# Designing a nanobody against a group II intron maturase domain

The target is a bacterial protein containing a group II intron maturase-specific domain.

Target sequence: MSNKATKSICDTMRQWKLHRRTDKSLDELAQRINPVVRGWINYYGHFHKSALYRTFQHLNNILARWASRKYKRLRGHKRRAFLWLQCIAHRQRRLFAHWQLSQAKAGQ

The site is mostly helical, with aromatic and aliphatic side chains among polar and positively charged ones.

Starting nanobody: DVQLVESGGGLVQPGGSLRLSCAASGRTISTYTMGWFRQAPGKAREFVVAIEGDGITLDAVSLEGRFTISRDNAKNTVYLQINSLRPEDTAVYYCASSTLNWLFLGDDDELYDYWGQGTLVTVSS

A model of the two together, with the target as the first chain:
């Protein structure tokens, strides 16, 4: 996967400004972005899995920022926000398209 | 509590290979993400490679695949194989672990919760 493609994906994610949409539920965010994310998985996922995973870690960072802004108990607690998201991903693997790339458990 | 003890560091010649070990206690390595970081003198600590509980690995692109992580679950030990050693690989190598899988964790050292003391690798110039 080229550096240009990676930059384009990251620029698209940045333009979504998801971290500002605390008026939306996680389901609503997923409905908005999943068609685009699914397209990236289909185009790049077969032979560029590791590079694509790096861009999707960035997407999860955006979601963690969103969670920290939406929920008071997560504000200022970066690791807690990621654990919260990972727990949801374990229960609802199909919620976000990119969560289906990992078979890892939510942790113990 | 969780303890991570690195070993296998030493002096090696350029082009050589080295295998580092990280013996873990208090945490079963097959259920956690285990990673290797390194810190050269005067530089920030940087990500090398990680393996999560289901065996998926992620390595630093800049290291060109010369670094391979593996594990022995029976010994609760993680290994770092370093090939085609270069003088710029001289650093203290650290083992770390996290409850987050790599998809959420990535290469962010802030998200690793336990760290070893490190083992020094010196590549002669």
């Amino acid at each position: 996967m080229s550096n240009k493609a990676t930059k384009s994906i990251c620029d698209t994610m940045r333009q979504w400004k998801l971290h500002r949409r605390t008026d939306k539920s996680l389901d609503e965010l997923a409905q908005r972005i999943n068609p685009v994310v699914r397209g990236w998985i289909n185009y790049y996922g077969h032979f560029h899995k590791s590079a694509l995973y790096r861009t999707f870690q960035h997407l999860n960072n955006i979601l963690a920022r969103w969670a920290s802004r939406k929920y008071k108990r997560l504000r200022g607690h970066k690791r807690r926000a990621f654990l919260w998201l990972q727990c949801i991903a374990h229960r609802q693997r199909r919620l976000f398209a990119h969560w289906q790339l990992s078979q890892a458990k939510a942790g113990q | 509590d969780v303890q991570l003890v690195e070993s296998g560091g030493g002096l090696v010649q350029p082009g050589g290979s080295l295998r580092l070990s990280c013996a873990a206690s208090g945490r079963t390595i097959s259920t956690y993400t285990m990673g290797w970081f390194r810190q050269a003198p005067g530089k920030a600590r940087e990500f090398v490679v990680a393996i999560e509980g289901d065996g998926i690995t992620l390595d630093a692109v800049s290291l060109e695949g010369r670094f391979t992580i593996s594990r022995d679950n029976a010994k609760n030990t993680v290994y770092l194989q370093i090939n085609s050693l270069r003088p710029e690989d001289t650093a203290v190598y650290y083992c770390a672990s996290s409850t987050l899988n790599w998809l959420f964790l990535g290469d962010d050292d802030e998200l690793y919760d336990y760290w070893g003391q490190g083992t020094l690798v010196t590549v002669s110039s």

Residues are numbered sequentially along each chain, without an antibody numbering scheme. All structures and binding outcomes here are computed, not measured.

## Round 1: N101P and W102F

Together, N101P and W102F in the binder's CDR3 loop give a poorer predicted binder than the start. Asn101 hydrogen-bonds to target Gln86 through backbone and side chain, and Trp102 rests against target Tyr53. The variant cannot be placed reliably. Proline's inability to donate hydrogen bonds may matter, but neither substitution is isolated.

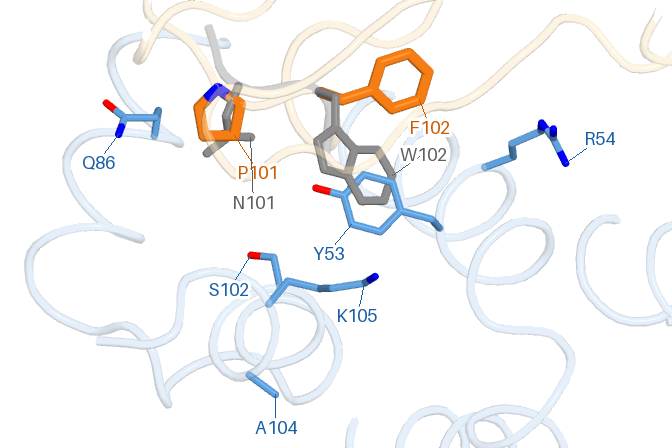
N101P and W102F near target Tyr53 and Gln86, with old side chains gray, new ones orange and target residues blue. Only one of the repeated predictions is pictured each time, with dashes for its possible hydrogen bonds; the description keeps to bonds found in a majority of the models.

## Round 2: T99A and N101T

T99A with N101T is predicted to be beneficial, and both are carried forward. Ala99 gives up threonine's hydrogen bond to target Arg79, while both positions keep their bonds to target Gln86. The binder shifts, and Arg79 trades a salt bridge with binder Asp113 for a bond to binder Glu110's backbone. Either substitution could be responsible.

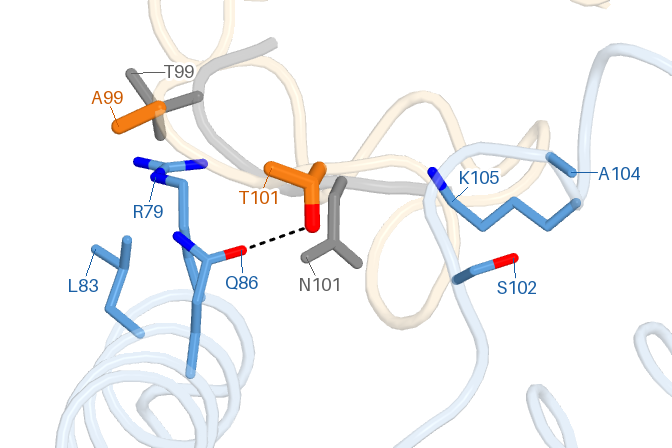
T99A and N101T with target Arg79, Leu83 and Gln86.

## Round 3: Y112N

Y112N is a predicted loss against the best design so far. Binder Tyr112 only grazes target Arg79, and asparagine makes no lasting contact. Contacts are even gained elsewhere, so the interface does not explain the result.

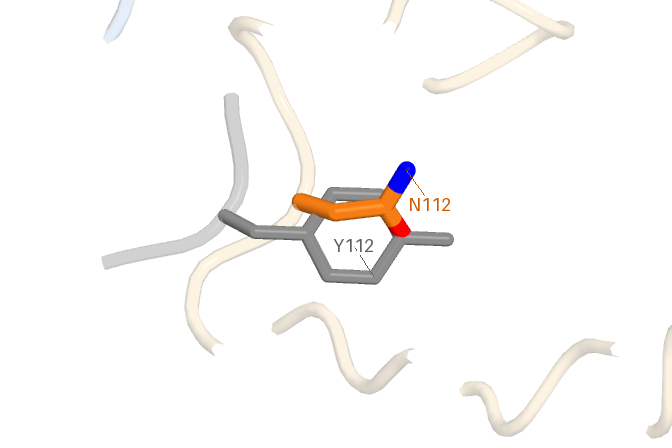
Y112N, with no target residue near enough to draw.

## Round 4: T101S

T101S is predicted to be neutral, so the binder keeps Thr101. Serine preserves the backbone and side-chain hydrogen bonds to target Gln86, suggesting that threonine's methyl group adds little here.

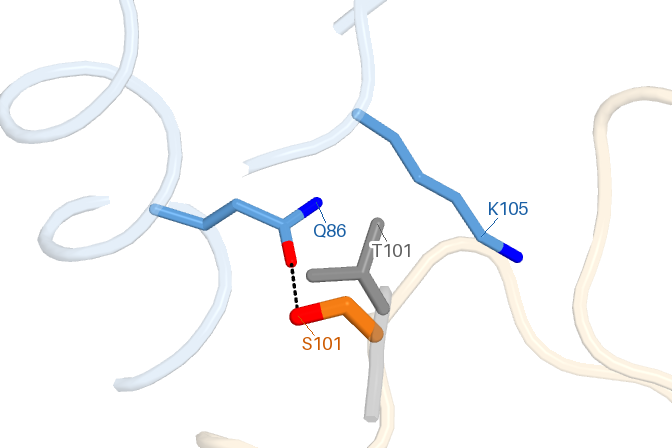
T101S beside target Gln86 and Lys105.

## Round 5: L103Y and F104Y

Combining L103Y and F104Y is predicted to be very harmful. Binder Leu103 touches target Trp99, and binder Phe104 lies against a largely hydrophobic target patch including Phe82, Leu85, Ala89 and Trp99. The variant has no dependable placement; burying new hydroxyl groups there may be costly.

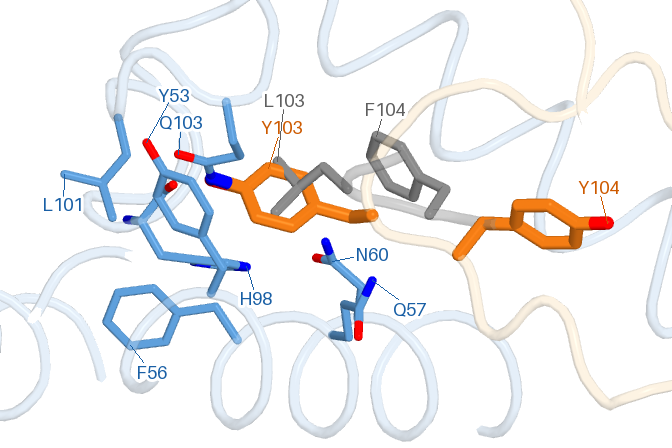
L103Y and F104Y near target Tyr53, Phe56, Gln57 and Asn60.

## Round 6: E52N and I56H

E52N and I56H, both in CDR2, make a far better predicted binder and are kept. Glu52 has no stable partner, whereas Asn52 hydrogen-bonds to target Tyr53. His56 leans on that same tyrosine, replacing isoleucine's contacts with target Gln103 and Ala106.

The binder also moves, and its Trp102 side chain leaves target Tyr53 and Gln57 for Ala89, Arg93 and Trp99. An amide and a ring plausibly suit tyrosine's hydroxyl and aromatic face, though their separate contributions are unknown.

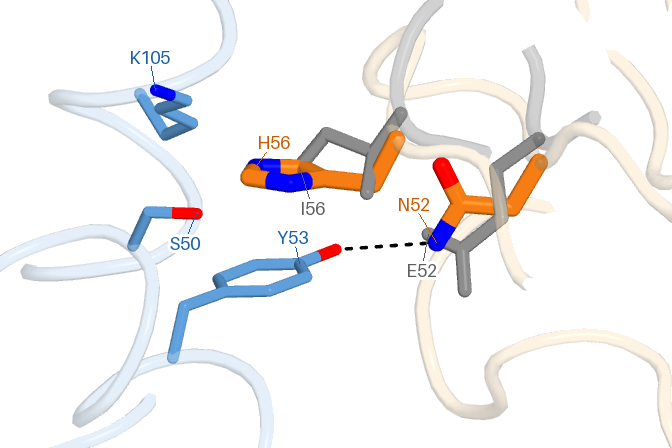
E52N and I56H near target Ser50 and Tyr53, with the old binder laid onto the new pose.

## Round 7: D113I

D113I brings a large predicted loss. Both side chains touch target Arg79, but isoleucine cannot complement its positive charge, which may be the cost. Binder Leu100 also loses contact with target Leu83 and Gln86.

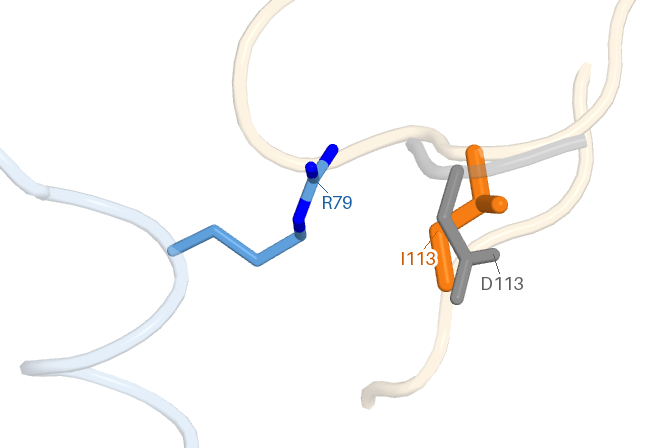
D113I beside target Arg79.

## Round 8: Y112P and D113N

Y112P plus D113N is predicted to be strongly deleterious. In the best design so far, Tyr112's backbone hydrogen-bonds to target Arg79, and Asp113 lies against that arginine. The variant's position is uncertain. Proline may distort the loop, and asparagine again removes a potentially useful negative charge.

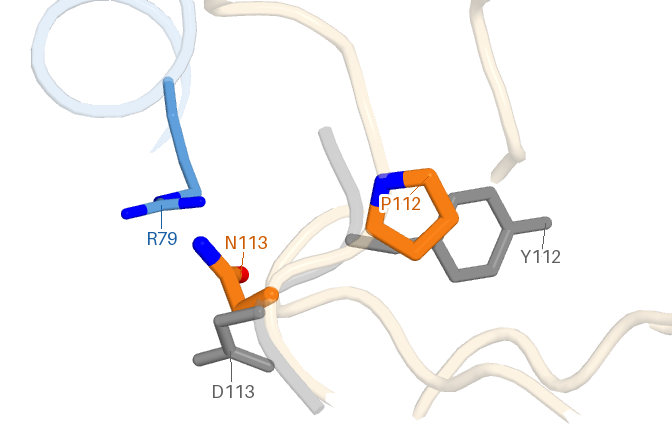
Y112P and D113N near target Arg79, with the variant laid onto the earlier design's pose.

## Round 9: W102Y

W102Y yields a poorer predicted binder. Trp102 nestles among target Ala89, His90, Arg93, Trp99 and Ser102, while tyrosine merely brushes target Tyr53 and His90. The smaller ring probably cannot span the surface that tryptophan covers.

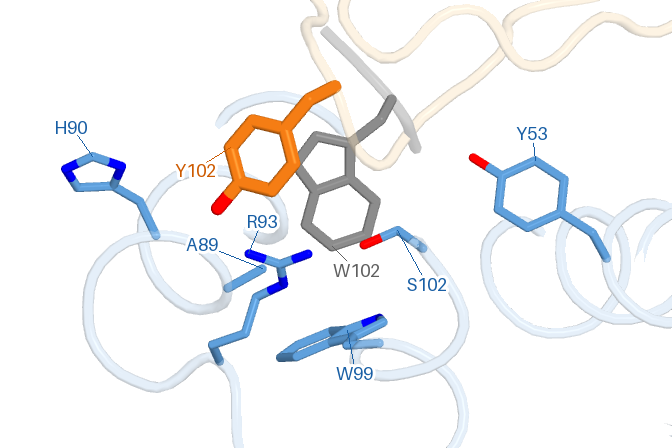
W102Y among target Tyr53, His90, Arg93 and Trp99.

## Round 10: N52D and W102P

For N52D with W102P, the prediction is a large loss. Binder Asn52 and the backbone of Trp102 both hydrogen-bond to target Tyr53 beforehand; afterwards, no trustworthy arrangement emerges. Losing the large ring, constraining the backbone or adding a charge could each contribute.

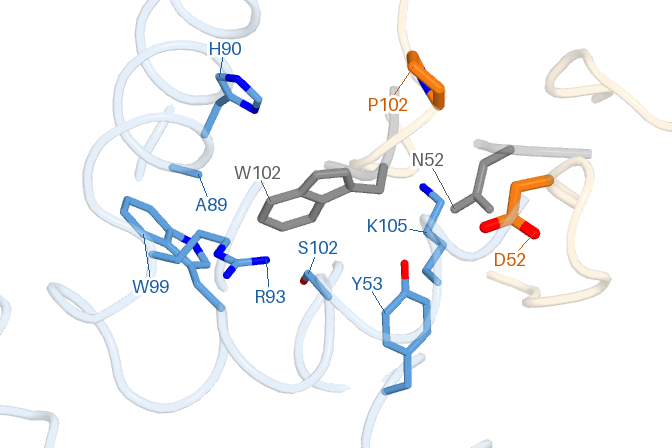
N52D and W102P with target Tyr53, Arg93 and Trp99.

## Round 11: D54Y and T101R

D54Y and T101R together are predicted to be very harmful. Binder Asp54 hydrogen-bonds to target Tyr53, whereas Tyr54 bonds to target Arg93. Binder Arg101 keeps the backbone bond to target Gln86 but lacks threonine's side-chain bonds to Gln86 and His90. The binder shifts and its Asn52 also releases Tyr53, suggesting that the bulkier pair disrupts a network of short polar side chains.

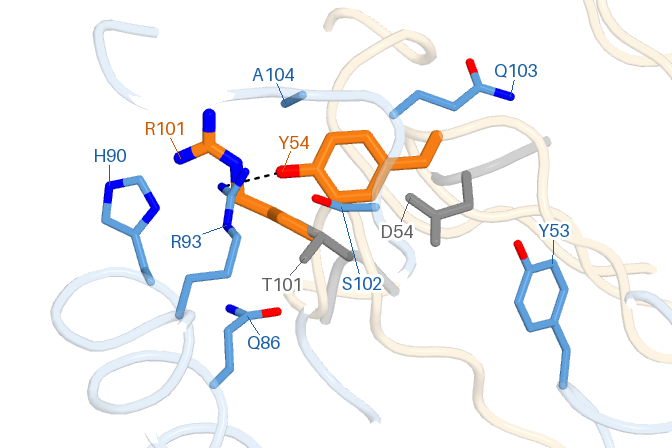
D54Y and T101R with target Tyr53, Gln86, His90 and Arg93.

## Round 12: L100R and W102Q

L100R with W102Q gives a much poorer predicted binder. Leu100 sits against target Phe82, Leu83 and Gln86, and binder Trp102 covers the patch around target Trp99. The variant cannot be positioned with confidence, perhaps because these hydrophobic anchors become polar.

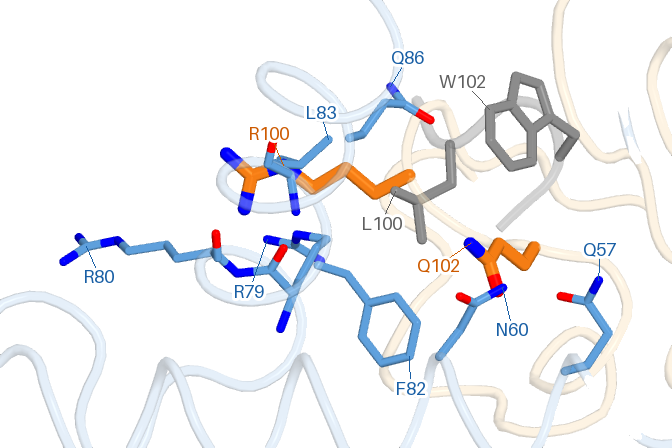
L100R and W102Q near target Phe82, Leu83 and Gln86, with the variant laid onto the earlier design's pose.

## Round 13: L111F and Y112F

The pair L111F and Y112F is predicted to be deleterious. Binder Phe111 retains leucine's contacts with target Lys78, Arg79 and Phe82. However, the binder shifts, and Arg79 loses both its bond to the backbone at binder position 112 and its contact with binder Asp113. Either substitution might cause that movement.

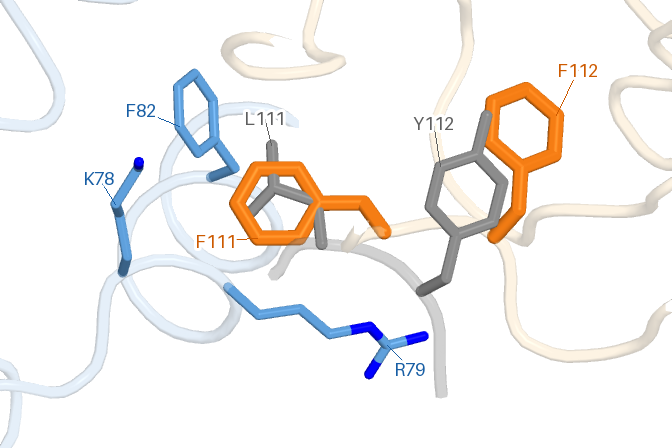
L111F and Y112F beside target Lys78, Arg79 and Phe82.

## Round 14: L111M

L111M is a predicted gain and joins the best design so far. Like leucine, methionine touches target Lys78, Arg79 and Phe82, but its flexible, unbranched chain may fit them more easily. Elsewhere, binder Asp54 gains contact with target Ser102 and hydrogen bonds to the target backbone at Gln103 and Ala104, while binder Tyr112 and Asp113 lose their Arg79 interactions.

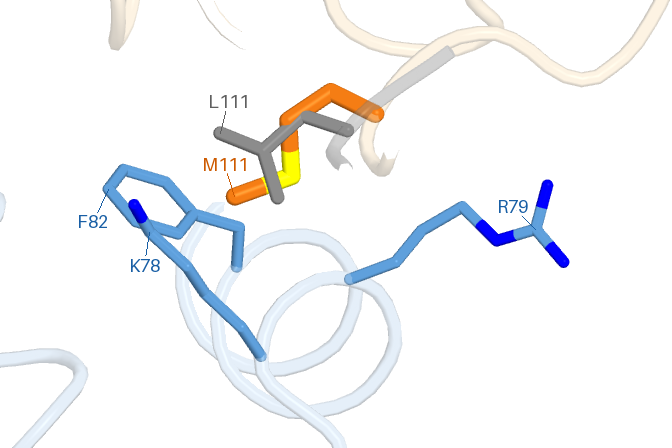
L111M against target Lys78, Arg79 and Phe82.

## Round 15: L103M and M111L

L103M with the reversal M111L is predicted to be strongly deleterious. Binder Leu103 now lies against target Phe82, Leu85, Gln86 and Trp99. In a shifted pose, Met103 instead meets target Tyr53, Phe56 and Ser102. Binder position 111 keeps its partners, although undoing the previous substitution may add to the cost.

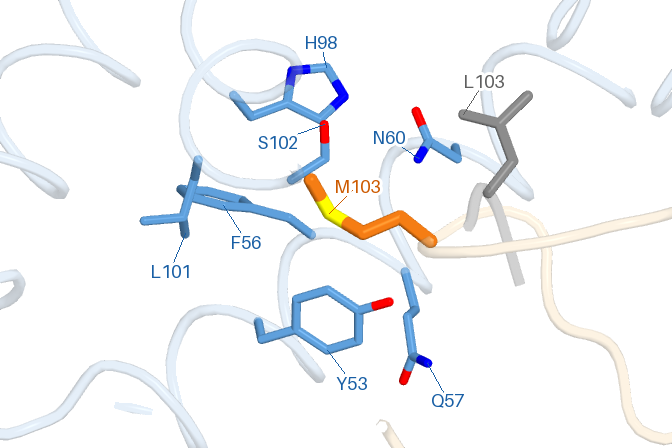
L103M near target Tyr53, Phe56 and Ser102.

## Round 16: L103A and D108V

Pairing L103A with D108V produces a large predicted loss. Alanine removes most of the side chain that meets target Phe82, Leu85 and Trp99, and valine cannot reproduce binder Asp108's salt bridge to target Lys78. No reliable complex emerges, and the effects cannot be separated.

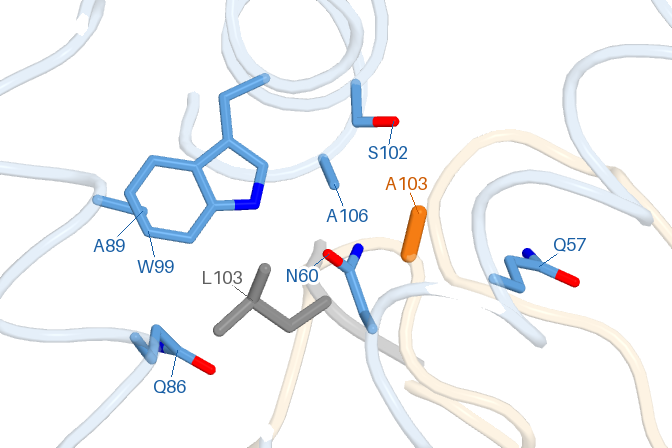
L103A with target Asn60, Gln86 and Trp99.

## Round 17: L103M

L103M alone makes a far poorer predicted binder. Methionine keeps leucine's backbone bond to target Asn60 and its contacts with target Phe82, Leu85, Gln86 and Trp99, while binder Leu105 parts from target Gln57. These contacts hardly explain so large an effect; leucine's branched shape may matter.

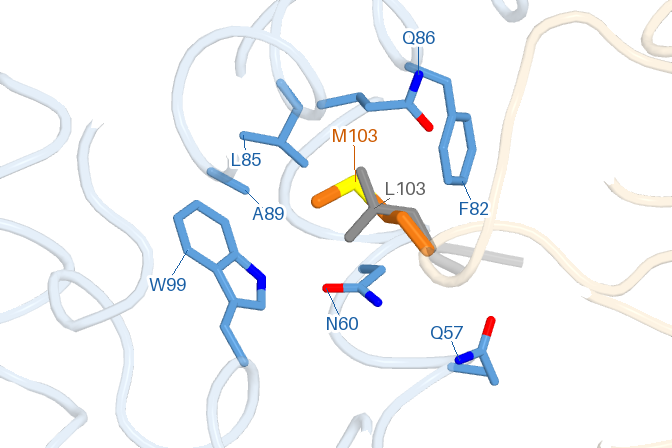
L103M among target Asn60, Phe82, Leu85 and Trp99.

## Round 18: L58T and L103M

L58T alongside L103M is predicted to be very harmful. Binder Leu58 has no consistent target contact, and threonine only skims target Gln57. Met103 leaves leucine's patch for target Tyr53 and Phe56, and binder Asp54 loses its bonds to the target backbone. Given round 17, L103M could account for the outcome by itself.

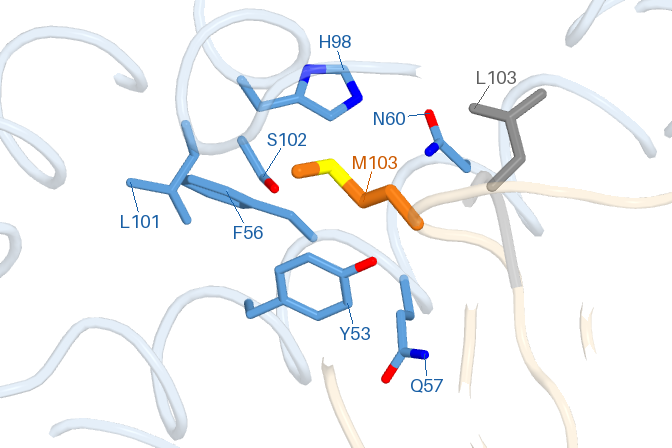
L103M beside target Tyr53, Phe56 and Asn60.

## Round 19: L103Y and M111L

With L103Y and M111L, the predicted loss is large. Binder Tyr103 scarcely reaches target Asn60 and loses leucine's hydrophobic contacts, while binder Leu111 keeps methionine's partners. Tyrosine may be too bulky or polar for the patch, though the reversal could also contribute.

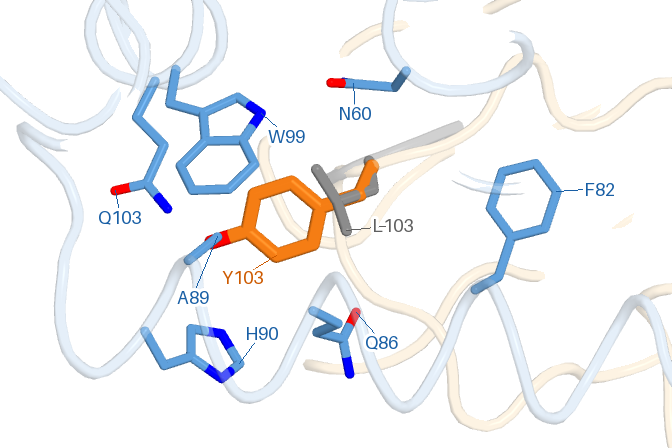
L103Y near target Asn60, Phe82 and Trp99.

## The final design

The overall best is the round 14 design, carrying E52N, I56H, T99A, N101T and L111M. It is a far better predicted binder than the start, with a confidently modelled interface.

Final sequence: DVQLVESGGGLVQPGGSLRLSCAASGRTISTYTMGWFRQAPGKAREFVVAINGDGHTLDAVSLEGRFTISRDNAKNTVYLQINSLRPEDTAVYYCASSALTWLFLGDDDEMYDYWGQGTLVTVSS

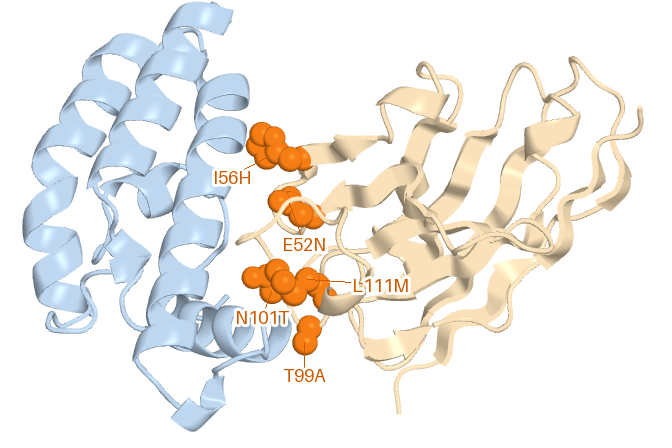
The final complex, with the target pale blue, the binder pale orange and side chains that differ from the start as orange spheres.

## What this target wants from a binder

The predictions favor a hydrophobic CDR3 core with particular shapes: Leu100 against target Phe82 and Leu83, Trp102 across target Ala89, Arg93 and Trp99, and Leu103 against target Phe82, Leu85 and Trp99. Methionine is preferred to leucine at binder position 111, yet strongly disfavored at 103.

Around that core, they favor compact polar residues. Binder Asn52, Asp54 and His56 surround target Tyr53, and a small hydroxyl side chain at binder position 101 bonds to target Gln86. Aspartate is worth retaining at binder position 113, and probably at 108, opposite target Lys78, although that position is never changed alone.

The predictions argue against shrinking Trp102, replacing Leu103 or putting asparagine at 112. Prolines in CDR3 and arginine at binder position 100 or 101 also look unfavorable, though that evidence comes only from paired substitutions.